Biochemist: The target is a UPF0033 domain-containing protein from a Bacillota bacterium: MEMDFMGEICPVPSIKVRLLLKNLHAGEELKVLVDHSCAVGNIIEGLDKKAYQHVVNEVANGIWEVIIKEL

The starting design is a 93-residue minibinder: SSEFRDLFDEMKEVIERLFSNEEERREFESYFTSMEDLFEELDEELQEDVVEGFRAFFEYIRSIRDSERALEMLRRSLRHMIRFLADIIELNR

Backbone model:
């Protein structure tokens, strides 16, 4: 599942991620694209680290990809 | 009082520092009223998600030393949230 959250600012991306994760199936990844650095930190801070693992990639200057998967 | 009001009461010091004159405080009161009305229409699970999102965001805002930058970011976030909540409620009707 891939979502484009470019132009969206905190805390909206984090809330959307939490909603999407409720419907994420085992083995699926959630990949989100953001262009505000606060959104990266806000998403990770809101993530239940006992249930999810994450990877952050800066795919271009000022553009981040956050990849989330069930543990 | 609602979880949303309790959260913003916790953040009162930050809010009053950033919205520091009478016109700015009226501006904030307008944002808060709009958000509180929309928040009350959300189901409980979504209410929890919204509160958690804002709590983490206020911690971020508190870390910004430049008050003008913090104020502008907070303004943009409050306006964006109002639009997001309104859209969510409309889609669920």
């Amino acid at each position: 599942m891939e979502m484009d959250f470019m132009g969206e600012i905190c805390p909206v991306p984090s809330i959307k991620v939490r909603l999407l994760l409720k419907n994420l199936h085992a083995g699926e990844e959630l990949k989100v694209l953001v262009d505000h650095s606060c959104a990266v930190g806000n998403i990770i801070e809101g993530l239940d680290k006992k249930a999810y693992q994450h990877v952050v990639n800066e795919v271009a200057n000022g553009i981040w990809e956050v990849i989330i998967k069930e543990l | 009082s609602s979880e949303f009001r309790d959260l913003f009461d916790e953040m009162k010091e930050v809010i009053e520092r950033l919205f520091s004159n009478e016109e700015e405080r009226r501006e904030f009161e307008s944002y808060f009223t709009s958000m509180e009305d929309l928040f009350e229409e959300l189901d409980e699970e979504l209410q929890e998600d919204v509160v958690e999102g804002f709590r983490a965001f206020f911690e971020y805002i508190r870390s910004i030393r430049d008050s003008e930058r913090a104020l502008e970011m907070l303004r943009r976030s409050l306006r964006h949230m109002i639009r997001f909540l309104a859209d969510i409620i409309e889609l669920n009707r």

How does it sit?

Structural biologist: Every structure and binding effect here is a computational prediction, not a measurement. The binder uses helices 3 and 4. Its Val50, Phe54, Phe57, His80, Met81 and Phe84 cover a largely nonpolar target patch running from Ile9 to Ile15, while Ser77 hydrogen-bonds to the backbone of target Cys10. Nearby, binder Glu45 and Asp49 form salt bridges with target Lys22, and Asp49 also pairs with target Arg18.

Biochemist: What happens with A56I, E59R and R62A on helix 3?

Structural biologist: Ala56 only grazes target Asn42, and the other two have no lasting contact. Together, the mutations are predicted to stabilize the complex greatly. Ile56 rests against target Asn42 and Glu45, Arg59 forms a salt bridge with that glutamate, and Ala62 stays clear. Added packing and charge pairing probably help, though their shares cannot be separated. All three carry forward.

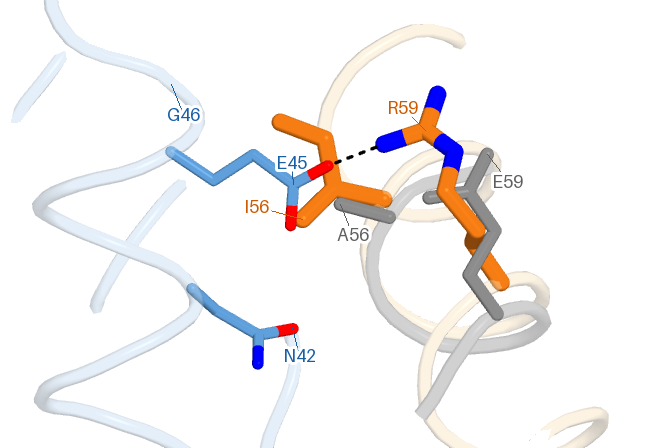
A56I and E59R near target Asn42, Glu45 and Gly46, with old side chains gray, new ones orange and target residues blue. Here and below, any dashes link polar atoms that lie close in one sampled model; the description keeps to bonds found in a majority of the models.

Biochemist: Gly53, on the same helix, just brushes target Pro11, Ser14 and Ile15. What about G53E?

Structural biologist: It is predicted to stabilize the complex and is kept. Glu53 lies against target Ser14, Ile15 and Arg18, taking over the Arg18 salt bridge from binder Asp49. It seems to fill space that glycine leaves empty while bringing a complementary charge.

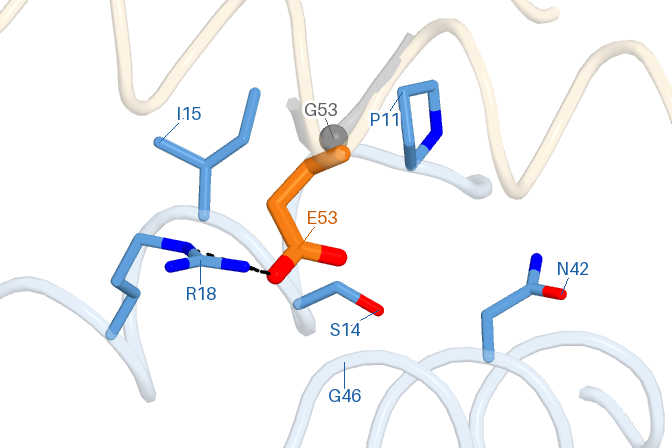
G53E with target Ser14, Ile15 and Arg18.

Biochemist: On helix 4, Met81 contacts target Pro11 and Ile15. How does M81Q fare?

Structural biologist: The prediction is that it severely destabilizes the complex, and no reliable binding arrangement emerges. Glutamine is similar in length, but its amide would probably be poorly satisfied against these nonpolar residues. Met81 stays.

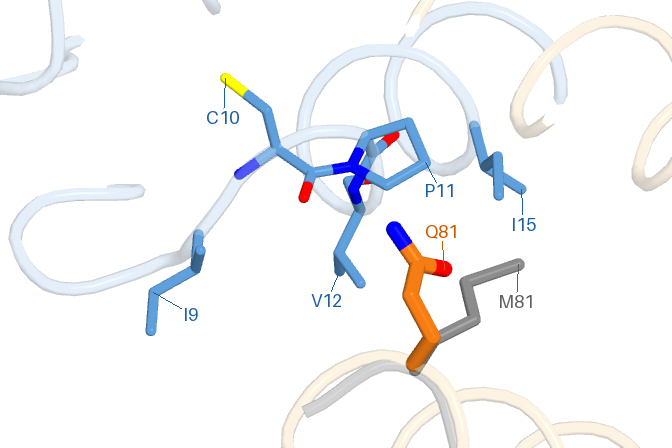
M81Q overlaid on the earlier design's pose, near target Pro11, Val12 and Ile15.

Biochemist: And F54M, where the helix 3 phenylalanine leans on target Pro11?

Structural biologist: This one is predicted to stabilize the complex, so it joins the best design so far. Met54 hardly reaches the proline, and the contacts do not explain the gain. A flexible side chain may let its neighbors settle better.

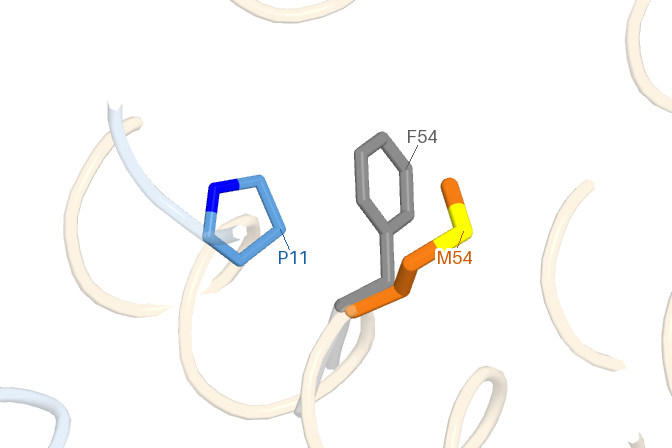
F54M beside target Pro11.

Biochemist: Binder Glu45 pairs with target Lys22. What does E45S do?

Structural biologist: Predicted stability is about the same. Ser45 hydrogen-bonds to the lysine, which may be an adequate substitute for the salt bridge. The design retains Glu45.

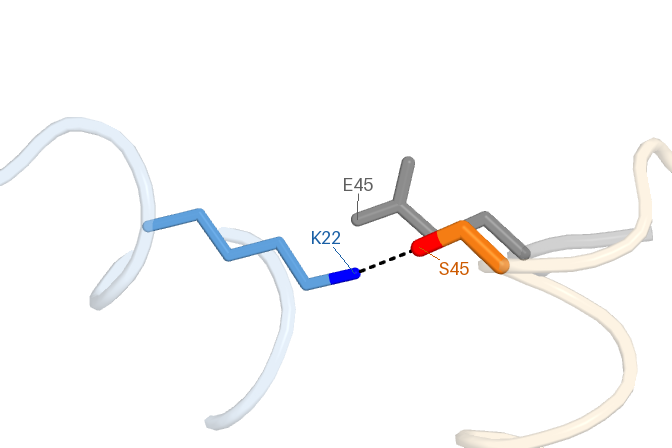
E45S beside target Lys22.

Biochemist: Met73, on helix 4, has no persistent target contact. What about M73L?

Structural biologist: It is predicted neither to stabilize nor to destabilize the complex appreciably. Leu73 just skims target Ile9, apparently too lightly to matter, and is not adopted.

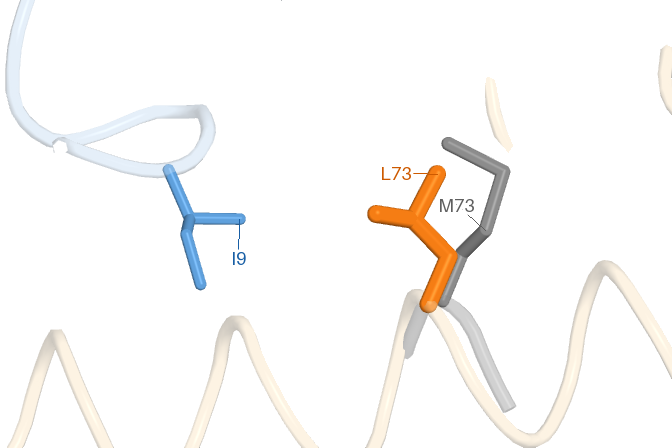
M73L beside target Ile9.

Biochemist: How about E45R, E53Q and R76F together?

Structural biologist: Binder Glu45 and Glu53 pair with target Lys22 and Arg18, respectively, and Arg76 lies against target Ile9. The combination is predicted to destabilize the complex sharply and is dropped. Phe76 still meets Ile9, and Gln53 keeps its packing and hydrogen-bonds to target Ser14. However, both original salt bridges vanish, and Arg45 puts a positive charge near Lys22. Those changes may contribute, even though binder Asp49 and Glu52 now pair with Arg18.

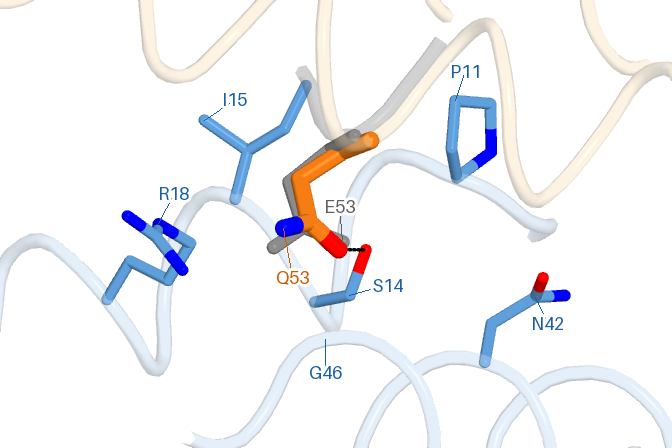
E53Q with target Ser14, Ile15 and Arg18.

Biochemist: Take E52F, E53L and F57Y. Both glutamates touch target Arg18, and Phe57 covers target Cys10 and Pro11.

Structural biologist: A large destabilization of the complex is predicted, without a trustworthy pose, so none is kept. Replacing two acids beside an arginine with hydrophobic groups is a plausible cause, but this variant cannot single out a mutation.

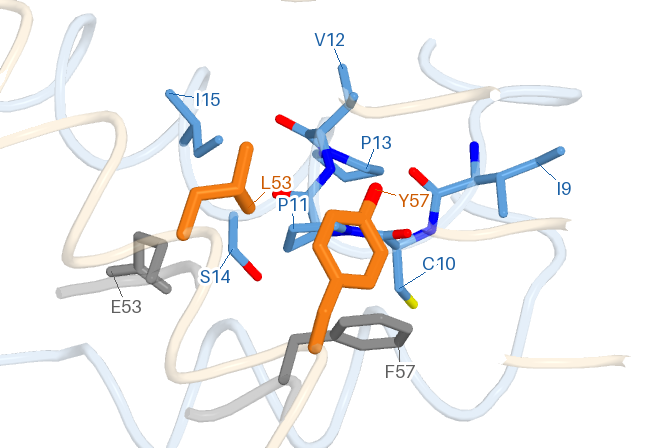
E53L and F57Y overlaid on the earlier design's pose, near target Cys10, Pro11, Ser14 and Ile15.

Biochemist: What about D49V, E52D and M81W?

Structural biologist: Asp49 touches target Arg18 and pairs with Lys22, Glu52 rests on Arg18, and Met81 now contacts target Pro11, Val12 and Ile15. The set is predicted to destabilize the complex heavily and is discarded. Asp52 gains a salt bridge to Arg18, but Val49, packed against Ile15 and Arg18, cannot pair with Lys22. Trp81 loses Val12, and binder Val50 loses Ile15, so the bulky ring may disturb the fit.

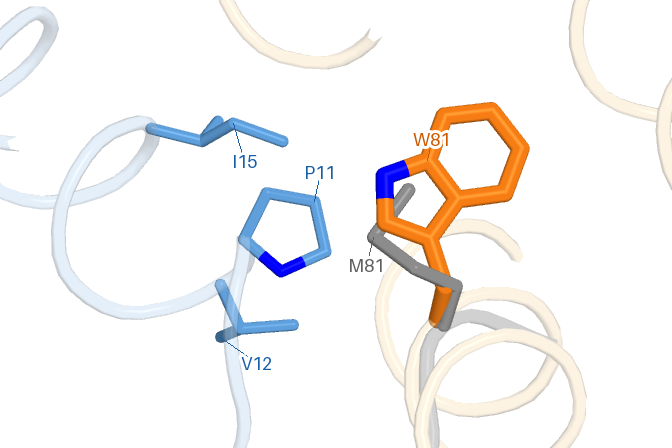
M81W with target Pro11, Val12 and Ile15.

Biochemist: D49N, E53D and F57W each keep some of the old chemistry, at positions facing target Lys22, Arg18 and Pro11, respectively. What is the result?

Structural biologist: They are predicted to destabilize the complex substantially and are left behind. Asn49 touches target Arg18 and Leu19 but loses the Lys22 bridge. The shorter Asp53 keeps its salt bridge to Arg18 without packing against it, and Trp57 still covers target Cys10 and Pro11. Charge, reach or bulk could each be responsible.

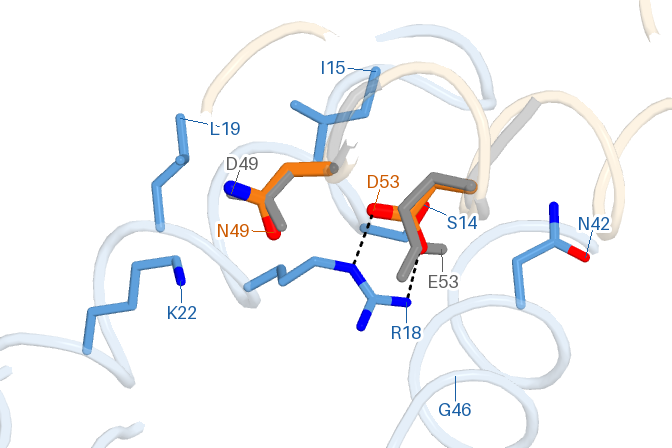
E53D and D49N with target Ser14, Ile15, Arg18, Leu19 and Lys22.

Biochemist: And E45Y, D49S and E53R, replacing the acids paired with target Lys22 and Arg18?

Structural biologist: This variant is predicted to destabilize the complex, so the acids remain. Tyr45 and Ser49 hydrogen-bond to Arg18, while position 53 makes hydrogen bonds with target Ser14, Asn42 and Gly46. Yet the original salt bridges are gone, and Arg53 sits near the like-charged Arg18. The new contacts apparently fall short of compensating.

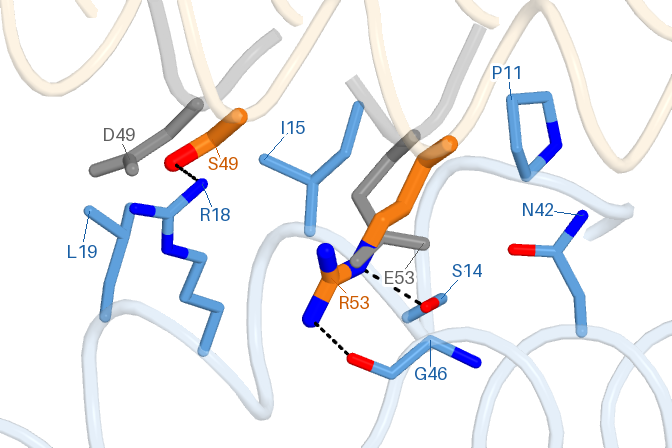
E53R and D49S with target Ser14, Arg18, Asn42 and Gly46.

Biochemist: Further along helix 3, Tyr60 rests on target Cys38. What does Y60R do?

Structural biologist: The expected effect is to destabilize the complex, and Tyr60 stays. Arg60 leaves the cysteine for target Gly41 and Asn42 and forms a salt bridge with target Glu45. Aromatic packing on Cys38 seems worth more than that ion pair.

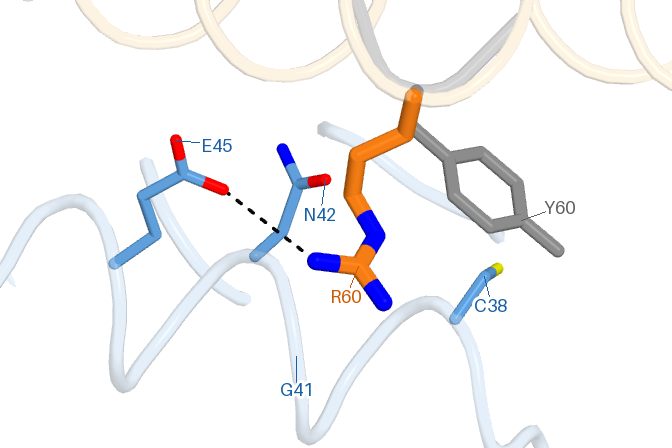
Y60R with target Cys38, Gly41, Asn42 and Glu45.

Biochemist: Suppose the acids facing target Lys22 and Arg18 change through E45Y, D49R and E53I.

Structural biologist: That is predicted to destabilize the complex drastically, with no dependable pose, and is not pursued. Removing these negative charges and adding a positive one probably mismatches this basic stretch of the target.

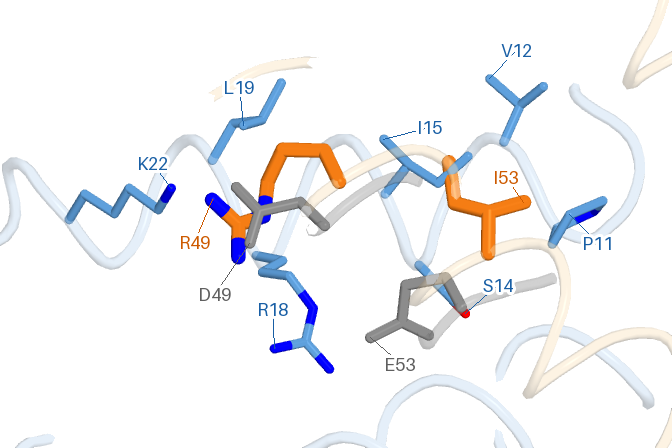
E53I and D49R overlaid on the earlier design's pose, near target Ile15, Arg18 and Lys22.

Biochemist: What about E53Y alone, at the position touching target Ser14, Ile15 and Arg18?

Structural biologist: By itself it is predicted to destabilize the complex severely, again leaving the pose uncertain. Tyrosine cannot form the salt bridge, and since uncharged glycine does allow a pose, the ring is probably also too bulky. Glu53 is retained.

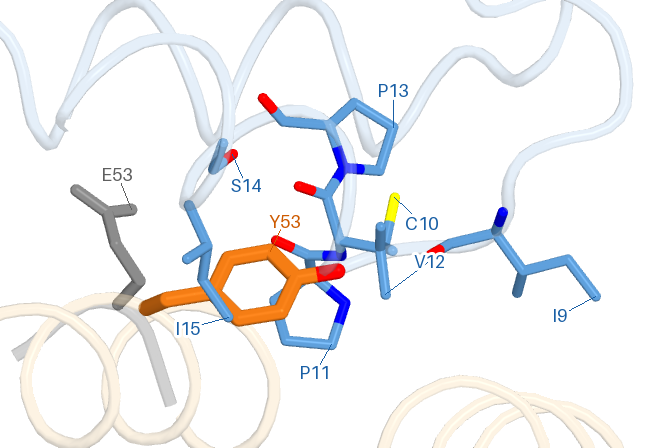
E53Y overlaid on the earlier design's pose, near target Pro11, Ser14 and Ile15.

Biochemist: On helix 4, Ser77 hydrogen-bonds to the backbone of target Cys10. How does S77V fare?

Structural biologist: It is predicted to strongly destabilize the complex, so serine stays. Val77 touches target Ile9 but has no hydroxyl for that bond, and binder Met81 loses target Val12. The hydrogen bond likely helps position this helix against the target loop.

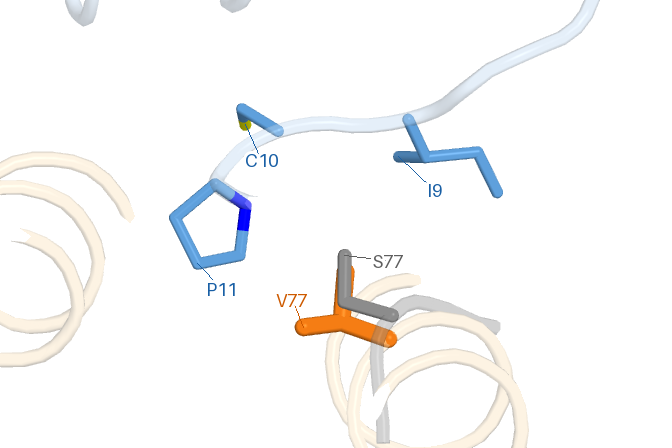
S77V with target Ile9, Cys10 and Pro11.

Biochemist: What comes of E45Q, F57V and R76M?

Structural biologist: The original residues contact target Lys22, the Cys10–Pro11 pair and Ile9, respectively. Predicted stability falls steeply, and the set is rejected. Gln45 scarcely reaches Lys22, while Val57 and Met76 keep the same partners. Binder Val50, His80 and Met81 lose contacts with target Ile15, Ile9 and Val12. Shrinking Phe57 may loosen the interface, though its effect is not isolated.

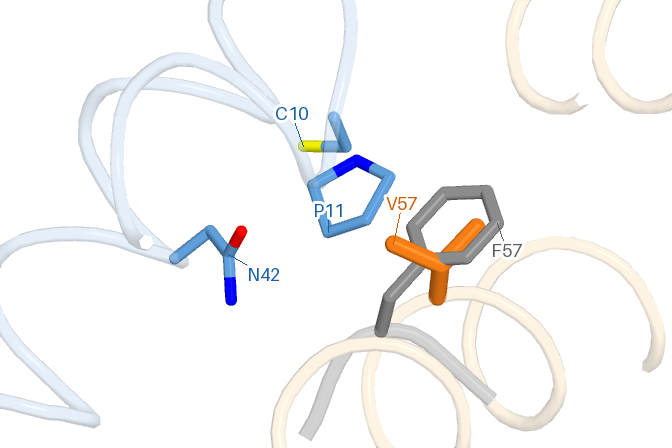
F57V with target Cys10, Pro11 and Asn42.

Biochemist: Binder Ile56 sits against target Asn42 and Glu45. What about its isomer, with I56L?

Structural biologist: The swap is predicted to destabilize the complex. Leu56 keeps target Glu45 but loses Asn42, suggesting that isoleucine's branching nearer the backbone fits this surface better. Ile56 remains.

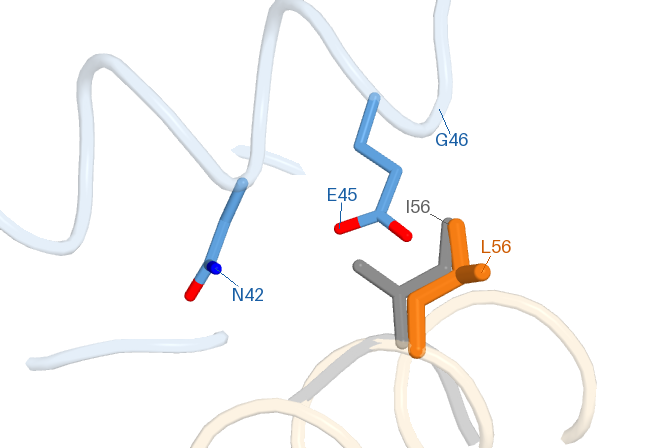
I56L with target Asn42, Glu45 and Gly46.

Biochemist: And F57Y alone, where the ring covers target Cys10 and Pro11?

Structural biologist: It is predicted to leave the complex about as stable as before, and is not taken up. Tyr57 makes the same contacts, so the hydroxyl appears tolerated. This points to E52F, E53L or both as the likelier trouble in the earlier variant containing F57Y.

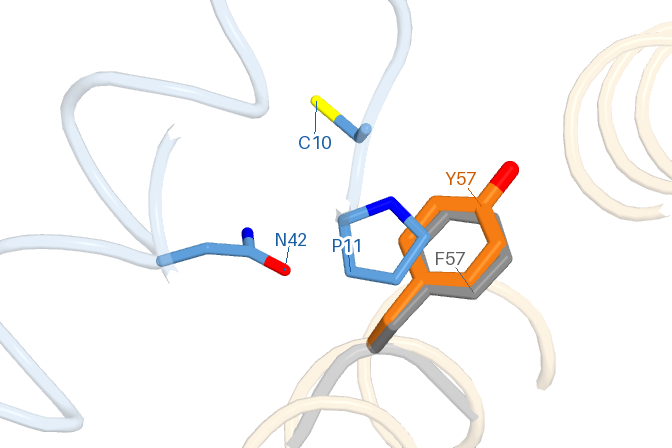
F57Y with target Cys10, Pro11 and Asn42.

Biochemist: Which design is best overall?

Structural biologist: The one carrying G53E, F54M, A56I, E59R and R62A. It is predicted to form a far more stable complex than the starting design, with a confidently modelled interface: SSEFRDLFDEMKEVIERLFSNEEERREFESYFTSMEDLFEELDEELQEDVVEEMRIFFRYIASIRDSERALEMLRRSLRHMIRFLADIIELNR

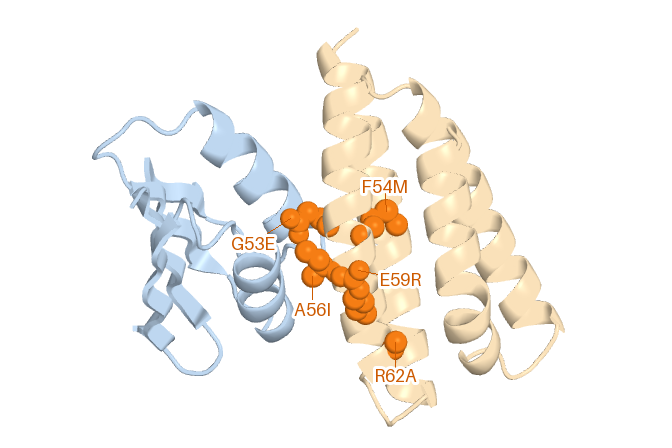
The whole final complex, with the target pale blue, the binder pale orange and side chains that differ from the start as orange spheres.

Biochemist: So what does this target want from a binder?

Structural biologist: The predictions favor nonpolar cover for target Cys10, Pro11, Val12 and Ile15, supplied by binder Val50, Met81, Phe84 and a phenylalanine or tyrosine at 57. They favor Ser77 for its backbone hydrogen bond, Ile56 against target Asn42, Tyr60 against target Cys38, and methionine over phenylalanine at 54. Facing target Arg18 and Lys22, they prefer acids, especially Glu53 and probably Asp49, while binder position 45 also accepts serine.

They disfavor glutamine at 81, tyrosine at 53, valine at 77, leucine at 56 and arginine at 60. Positive charge near the target's basic residues also looks best avoided, although that evidence comes only from combined mutations.